# Nanobody edits against the DUF3168 domain-containing protein

Target, DUF3168 domain-containing protein (may be one domain of it): MTLSDIRDYIETLTQGTVYVGPIPDKPEKIVGVYNSKHQHVYKVAIGGPQLESYGTKYVTLLVHWNKSQRETEKAGKALFEAVRATRNATVNDETIKFILPVYELQDIGVDDFGIYEMVIELAVIFEKKGNKDEE

Starting nanobody, numbered sequentially along the chain: QVQLVESGGGLVQAGGSLRLSCAASGFTSKHLVMYWYRQAPGKEREWVAAIMTSSGSTEYADSVKGRFTISRDNAKNTVYLQMNSLKPEDTAVYYCYVDEKRDYWGQGTQVTVSA

Backbone model:
């Protein structure tokens, strides 16, 4: 599960333009998708294949909306509820089983260009793929 | 040293209730997804429920939704599974699980539901 896979899924949930990583500062209705600082250092060398094992990807969504606090709050709440409602979503041959917010939706105020912003911190729970090269 | 300890299993009649506990220690992160899994004899281990310890957000397998409730006590680093309206099909060893840097499994607690 990559940030690009998550970006592609988030695009289905918002009317905003969705970017992986750094966003343009001046355009309105932008959502940035970032690796969260909550992400653990992954030590993958342990364990055999697990057919029903889930993986966890910690992601930060930056909702960079417009010059209206009310419209920004509405857009942030709509996206927050949409990600919480995720069950067995398929994107780019990946399966998102469900999404758990790490915190409640966060209002982080306005940037230097007068654009209001909100932050959504998520644990994206996805289905780990087994090795398909063997039968 | 990381440790997960389940307790609260036992024998109960169909329609009854049990409450399982999972005490967690030695984890460095305050943001854990803690899971309950179960394994019936001759079957694969299956997911039952999950909770994000920081927010309290939860999810359930369809087979237990509405009957089971996962909850937390962060002061005790403990997660609970309240199992109501138990069915013989719920008979299994129940495991606590955390995916933090590696897979951590508890030793399991047996739940037996008699007809």
């Amino acid at each position: 599960m990559t940030l690009s896979d998550i970006r592609d899924y988030i695009e289905t949930l918002t009317q905003g333009t969705v970017y992986v990583g750094p966003i343009p500062d001046k355009p309105e209705k932008i959502v940035g998708v970032y690796n969260s600082k909550h992400q653990h250092v992954y030590k993958v060398a342990i364990g055999g294949p697990q057919l029903e094992s889930y993986g966890t990807k910690y992601v930060t969504l930056l909702v960079h909306w417009n010059k209206s606090q009310r419209e920004t709050e509405k857009a942030g709440k709509a996206l927050f509820e949409a990600v919480r409602a995720t069950r067995n979503a398929t994107v780019n041959d990946e399966t998102i089983k469900f999404i758990l917010p790490v915190y409640e939706l966060q209002d982080i105020g306005v940037d230097d260009f007068g654009i209001y912003e909100m932050v959504i911190e998520l644990a994206v729970i996805f289905e780990k793929k087994g090795n398909k090269d063997e039968e | 040293q990381v440790q997960l300890v389940e307790s609260g299993g036992g024998l109960v009649q169909a329609g009854g209730s049990l409450r399982l506990s999972c005490a967690a220690s030695g984890f460095t992160s305050k943001h854990l997804v803690m899971y309950w899994y179960r394994q019936a004899p001759g079957k694969e281990r299956e997911w039952v429920a999950a909770i994000m310890t920081s927010s309290g957000s939860t999810e359930y397998a369809d087979s237990v939704k509405g009957r089971f409730t996962i909850s937390r006590d962060n002061a005790k680093n403990t997660v609970y599974l309240q199992m109501n309206s138990l069915k013989p099909e719920d008979t299994a060893v129940y495991y606590c699980y955390v995916d933090e840097k590696r897979d951590y499994w508890g030793q399991g607690t047996q739940v037996t539901v008699s007809a």

Every structure and every effect on binding described here was computed from models, not measured at the bench, and should be read as a prediction.

## Trial 1: S29T

S29T replaced a small polar residue in CDR1 of the starting design, the first incumbent, with a slightly larger one. Computed binding was essentially unchanged, and the incumbent stayed. Neither Ser29 nor Thr29 made a steady contact with the target. An extra methyl group that meets nothing on the target would be expected to matter little, which probably accounts for the result.

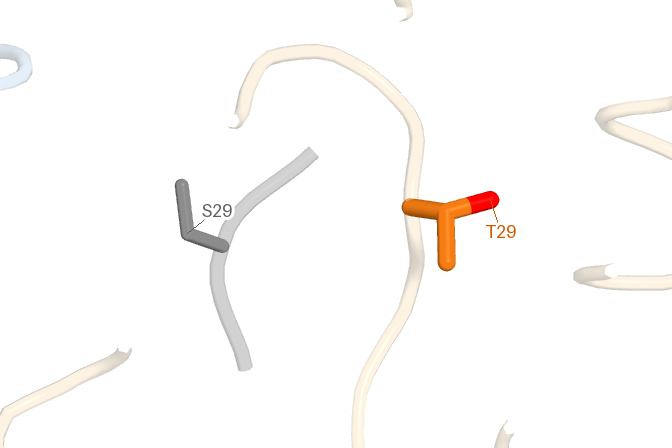
S29T in CDR1, old side chain in gray and new one in orange, with no target residue (blue) close enough to be drawn. Here and below, any dashes link polar atoms that lie close in one sampled model; the discussion ignores those that don't recur across predictions.

## Trial 2: S55N

S55N put a larger polar side chain into CDR2, and predicted binding came out weaker, so the incumbent was kept. Ser55 had used its side chain to hydrogen-bond to the backbone of the target's Pro101, and Asn55 made the same bond. The listed contacts therefore do not explain the loss. The greater size of Asn may have suited this spot less well, but that is only an inference.

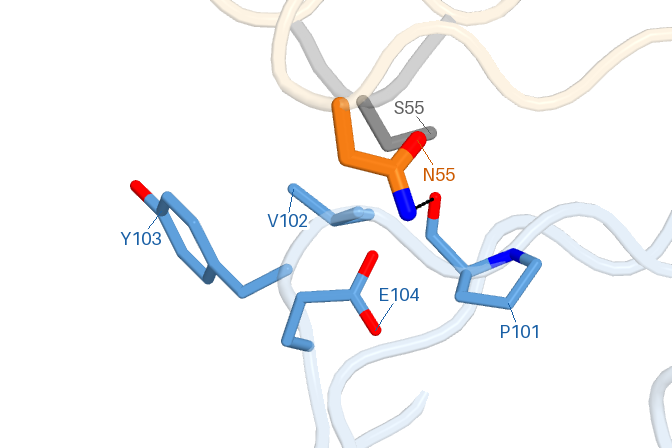
S55N in CDR2, shown with the target's Pro101, Val102, Tyr103 and Glu104.

## Trial 3: A50L

With A50L, a change from a small to a bulky hydrophobic residue in CDR2, computed binding fell sharply. The edit was dropped. Ala50 had packed against the target's Phe98, a strand residue. For the Leu50 variant, the modeling gave no placement that could be trusted, so its contacts cannot be compared. The likeliest reading is that the space beside Phe98 had room for a methyl group but not for a much larger side chain.

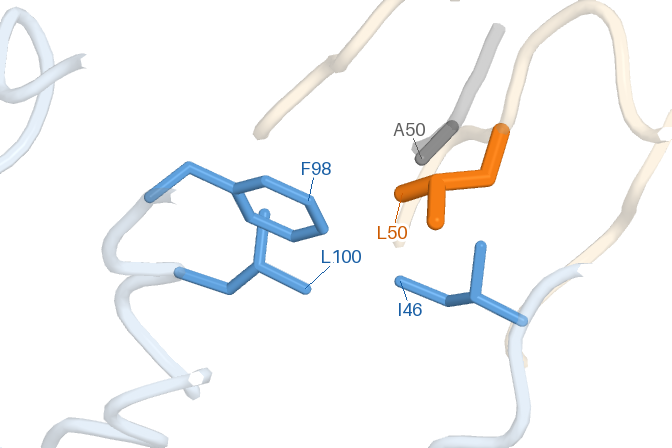
A50L in CDR2, shown with the target's Ile46, Phe98 and Leu100.

## Trial 4: M52Y

M52Y exchanged a flexible hydrophobic side chain in CDR2 for a large aromatic one. Predicted binding was far weaker, and the incumbent remained in place. Met52 had packed on the target's Leu100 and Val102. The model could not settle on a reliable pose for the Tyr52 variant, so what replaced those contacts is unknown. Tyr is bulkier and more rigid than Met, and it may not have fitted against this hydrophobic patch.

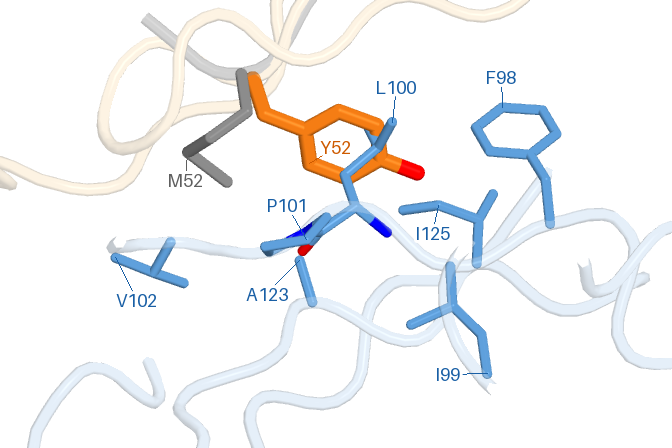
M52Y in CDR2, laid onto the earlier design's pose, with target residues including Phe98, Leu100, Pro101, Val102 and Ile125.

## Trial 5: R102A

R102A removed a long, positively charged side chain from CDR3, and computed binding went up. The edited design became the incumbent. Arg102 had made no steady contact with the target, while Ala102 came only lightly against the target's Tyr42 and Lys43. Elsewhere, the binder's His31 gained a side-chain hydrogen bond to the backbone of the target's His38, along with packing on His40 and Tyr58. Taking a positive charge away from the neighborhood of Lys43 may have helped.

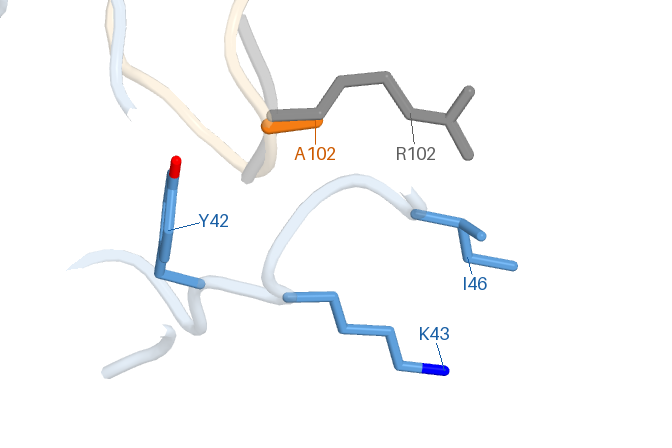
R102A in CDR3, shown with the target's Tyr42, Lys43 and Ile46.

## Trial 6: V33Y

V33Y swapped a compact hydrophobic residue in CDR1 for a large aromatic one, and predicted binding dropped by a wide margin. The incumbent, now carrying Ala102, was retained. Val33 had packed on the target's Leu100. No dependable pose emerged for the Tyr33 variant, which leaves its contacts unknown. Excess size in a snug hydrophobic site is a plausible cause.

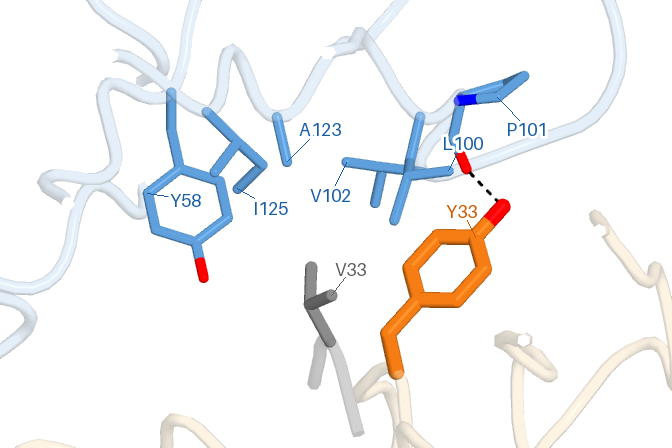
V33Y in CDR1, with target residues including Tyr58, Leu100, Pro101, Val102 and Ile125.

## Trial 7: S55G

S55G stripped the side chain from position 55 in CDR2. Computed binding went down, and the edit was not kept. In the incumbent, Ser55 had hydrogen-bonded through its side chain to the backbone of the target's Pro101, packed on Val102, and formed a backbone-to-backbone hydrogen bond with Val102. Gly55 kept only the last of these. The binder's His31 also exchanged its contacts with His38, His40 and Tyr58 for new ones with Tyr103, and Ser57 gained a hydrogen bond to the backbone of Pro101. Losing the polar side chain at position 55 probably cost more than these gains returned.

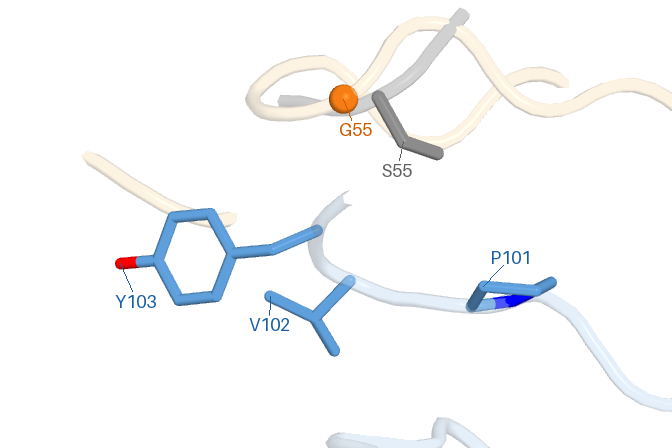
S55G in CDR2, shown with the target's Pro101, Val102 and Tyr103.

## Trial 8: S57A

S57A traded a hydroxyl for a plain methyl group in CDR2, and predicted binding was stronger. This design became the new incumbent. Ser57 had only grazed the target's Leu100 and Pro101, whereas Ala57 packed on Pro101. In CDR3, the binder's Asp99 and Asp103 each gained a salt bridge with the target's Lys43. Some contacts disappeared: His31 with His40, Met52 with Tyr58, and the backbone bond between Ser55 and Val102. A nonpolar side chain may simply suit the surface of Pro101 better than a polar one.

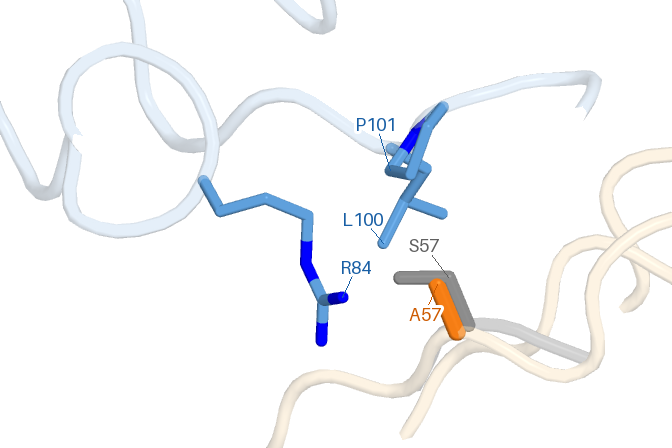
S57A in CDR2, shown with the target's Arg84, Leu100 and Pro101.

## Trial 9: Y35P

Y35P replaced an aromatic residue in CDR1 with proline, and computed binding fell steeply. The incumbent stood. Tyr35 had made light contact with the target's Tyr54, Thr56, Phe98 and Ile125, and Pro35 had no steady contact at all. The binder's Val33 picked up packing on Ile125, but Asp99 lost its hydrogen bond to Thr56 and Asp103 its salt bridge with Lys43. Loss of the aromatic ring is a likely part of the cause, though proline's restriction of the backbone could also have contributed.

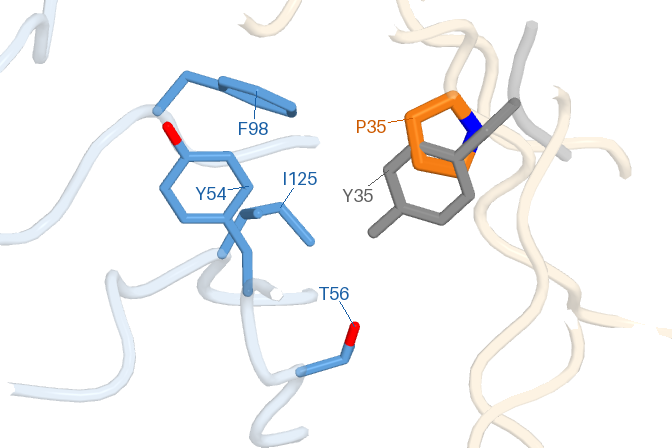
Y35P in CDR1, shown with the target's Tyr54, Thr56, Phe98 and Ile125.

## Trial 10: A102S

A102S added a hydroxyl at the CDR3 position already changed from Arg. Predicted binding was about level with the incumbent, which was not replaced. Ala102 and Ser102 both touched the target's Lys43 only lightly. A backbone hydrogen bond from the binder's Thr58 to the target's Arg84 appeared, without a visible benefit. Both side chains are small and uncharged, which may be why they performed alike.

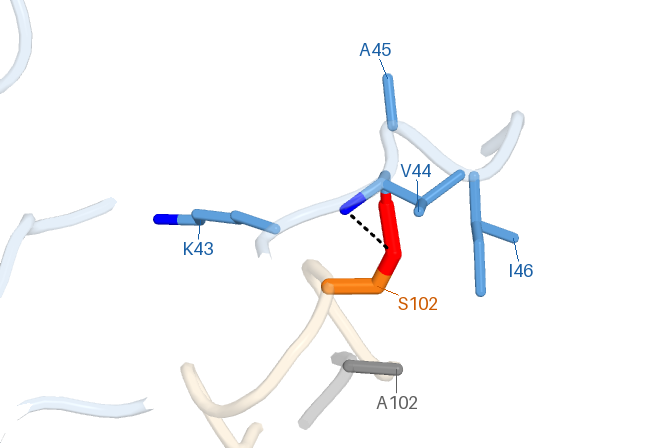
A102S in CDR3, shown with the target's Lys43, Val44, Ala45 and Ile46.

## Trial 11: E100T

E100T put a shorter, neutral side chain in place of a negatively charged one in CDR3. Computed binding was far lower, and the edit was set aside. Glu100 had packed on the target's His40. The Thr100 variant had no pose solid enough to read contacts from. The loss of length, of charge, or of both could be responsible, and this trial cannot separate them.

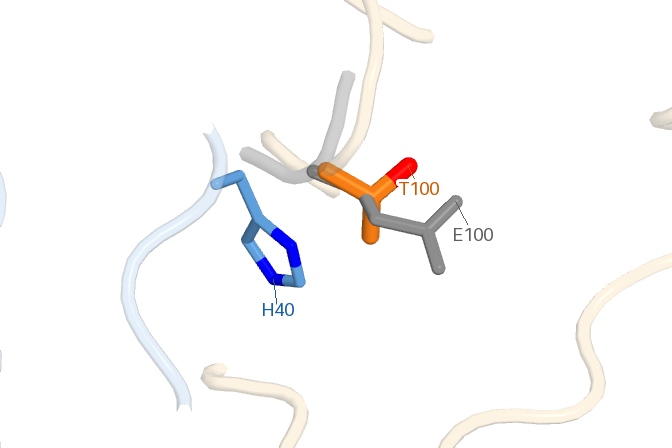
E100T in CDR3, laid onto the earlier design's pose, with the target's His40.

## Trial 12: A102G

A102G removed the last of the side chain at position 102 in CDR3, and predicted binding weakened. The incumbent kept Ala102. The light touch of Ala102 on the target's Lys43 vanished with Gly102, and the salt bridges from the binder's Asp99 and Asp103 to Lys43 went too. Glycine makes a backbone more flexible, so the loop may have held its neighbors less firmly.

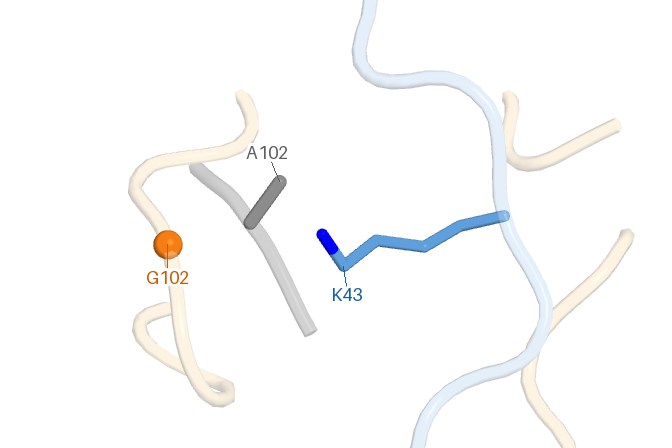
A102G in CDR3, shown with the target's Lys43.

## Trial 13: D99A

D99A took a negative charge out of CDR3. Computed binding declined, and the incumbent was unchanged. Asp99 had formed a salt bridge with the target's Lys43 and a hydrogen bond to Thr56, while Ala99 merely brushed Tyr42 and Tyr54. The binder's Asp103 lost its salt bridge with Lys43 as well. New packing by Val33 and Tyr35 on Ile125, and by Tyr37 on Ser53, did not make up the difference. The lost charge and polarity offer a reasonable explanation.

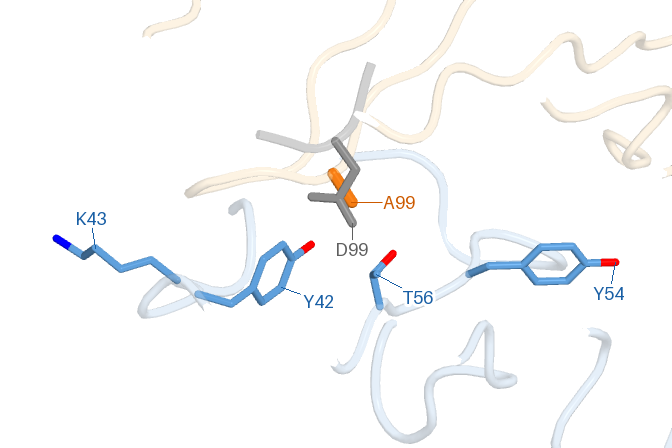
D99A in CDR3, shown with the target's Tyr42, Lys43, Tyr54 and Thr56.

## Trial 14: S55L

S55L placed a large hydrophobic residue at position 55 in CDR2, and predicted binding was much weaker. It was not carried forward. The side-chain hydrogen bond from Ser55 to the backbone of the target's Pro101 was gone. Leu55 packed instead on Pro101, Tyr103 and Glu104. At the same time, two binder contacts with the target's Arg87 were lost: the backbone hydrogen bond from Tyr60 and the salt bridge from Asp62. Greasy contact seems to have been a poor substitute for the polar bond.

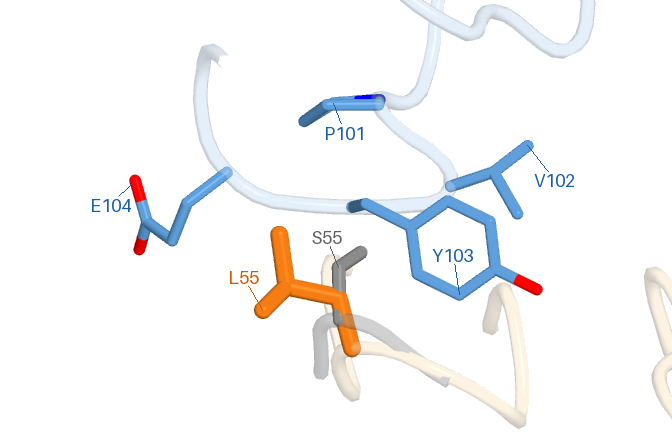
S55L in CDR2, shown with the target's Pro101, Val102, Tyr103 and Glu104.

## Trial 15: E59M

E59M exchanged a negative side chain in CDR2 for a neutral, hydrophobic one, and computed binding dropped heavily. The incumbent held. Glu59 had formed a salt bridge with the target's Arg87 and packed on Phe98. Met59 still packed on both residues, but without the charge pairing. In CDR3, Asp99 moved from its salt bridge with Lys43 to contacts with Tyr42, and Asp103 lost its own bridge to Lys43. The missing negative charge opposite Arg87 is the most likely reason.

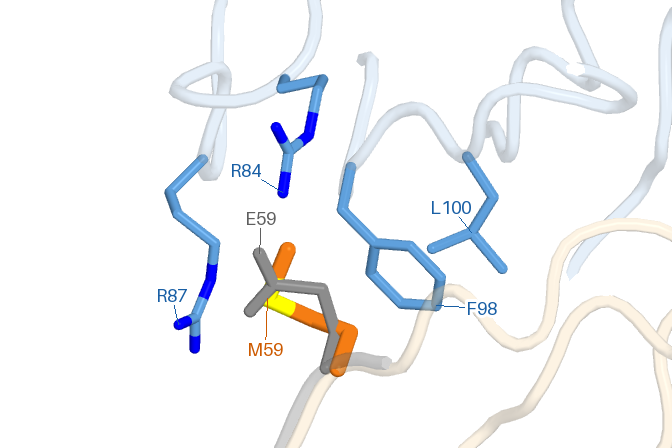
E59M in CDR2, shown with the target's Arg84, Arg87, Phe98 and Leu100.

## Trial 16: D103E

D103E lengthened an acidic side chain in CDR3 while keeping its charge, and predicted binding was stronger. The edited design took over as the incumbent. Asp103 had paired with the target's Lys43, whereas Glu103 formed a salt bridge with Lys128 and a hydrogen bond to Ser53. Asp99 gave up its salt bridge with Lys43. Gains elsewhere included Val33 packing on Ile125, Glu59 packing on Leu100, and a side-chain hydrogen bond from Tyr37 to the backbone of Tyr54. The extra length of Glu may have opened up these new partners.

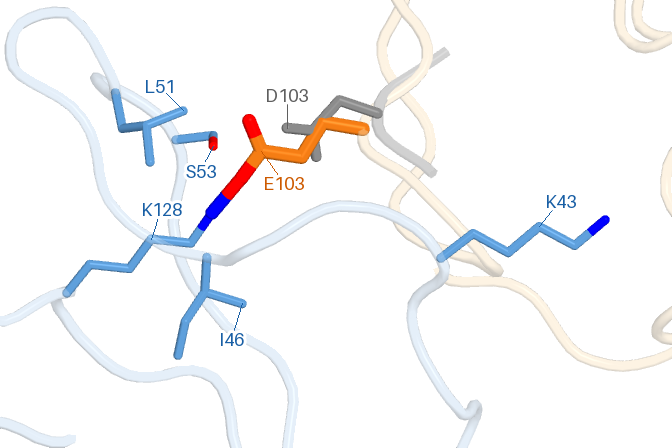
D103E in CDR3, shown with the target's Lys43, Ile46, Leu51, Ser53 and Lys128.

## Trial 17: S55V

S55V brought a branched hydrophobic residue to position 55 in CDR2, and computed binding fell by a large amount. The incumbent was kept. Ser55 had hydrogen-bonded to the backbone of the target's Pro101 and packed on Val102. Val55 packed on Pro101, Val102 and Tyr103 but could not make that bond. The binder's Tyr35 gained a hydrogen bond to Thr56, while His31 lost packing on His38 and Tyr58, and Tyr60 lost its backbone bond to Arg87. The loss of side-chain polarity is again a plausible reason.

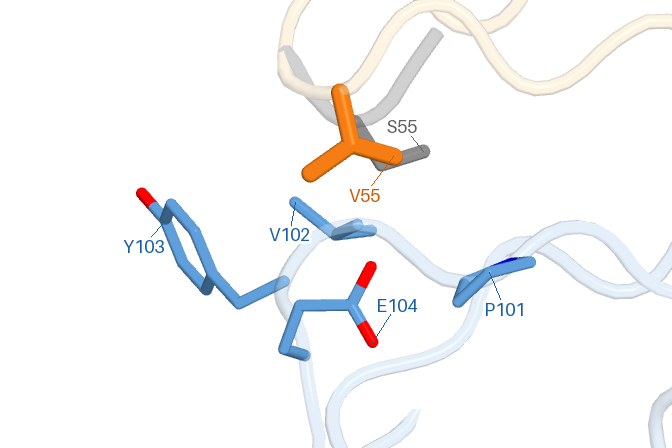
S55V in CDR2, shown with the target's Pro101, Val102, Tyr103 and Glu104.

## The final design

The best design overall was the incumbent from Trial 16, which carried S57A, R102A and D103E. Its predicted binding was far stronger than that of the starting nanobody, and its modeled interface was confident.

Final nanobody: QVQLVESGGGLVQAGGSLRLSCAASGFTSKHLVMYWYRQAPGKEREWVAAIMTSSGATEYADSVKGRFTISRDNAKNTVYLQMNSLKPEDTAVYYCYVDEKAEYWGQGTQVTVSA

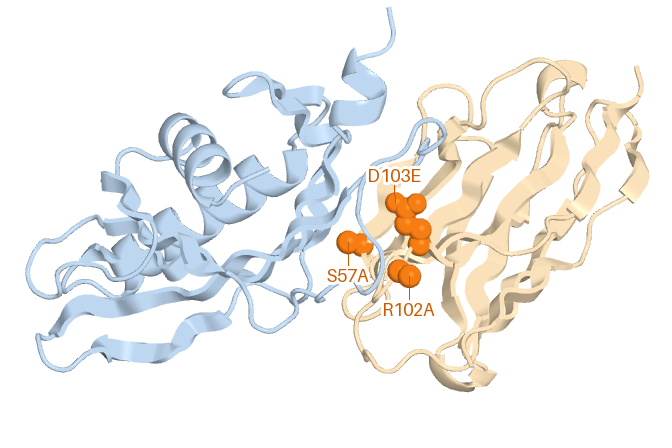
The whole final complex, target in pale blue and binder in pale orange, with the side chains of S57A, R102A and D103E as orange spheres.

## What this target wants from a binder

The predictions favored compact hydrophobic contact at the center of the site. Val33, Ala50 and Met52 lay against target residues that included Phe98, Leu100 and Val102, and the one larger side chain tried at each position did badly. Added bulk there is best avoided. Tyr35 was worth keeping over Pro, although no other aromatic residue was tested.

Position 55 favored Ser. Asn kept the hydrogen bond to Pro101 and still scored lower, Gly lost that bond, and the hydrophobic Leu and Val fared worst. Two residues away, the small nonpolar Ala57 was preferred to Ser beside the same proline.

Acidic side chains suited the edges of the site. Glu59 faced Arg87, and Met there was costly. Asp99 and Glu100 each outperformed the single neutral replacement tried. At position 103, Glu was favored over Asp, with Lys128 and Ser53 as its partners. Salt bridges to Lys43 came and went, and the final design had none, so they do not look essential.

Position 102 favored something small: Ala and Ser were about equal, while Arg and Gly were both weaker. Position 29 appeared indifferent to the change from Ser to Thr. His31, Trp47, Ser54 and Asp62 also touched the target in the final model, but none was varied, so their importance remains untested.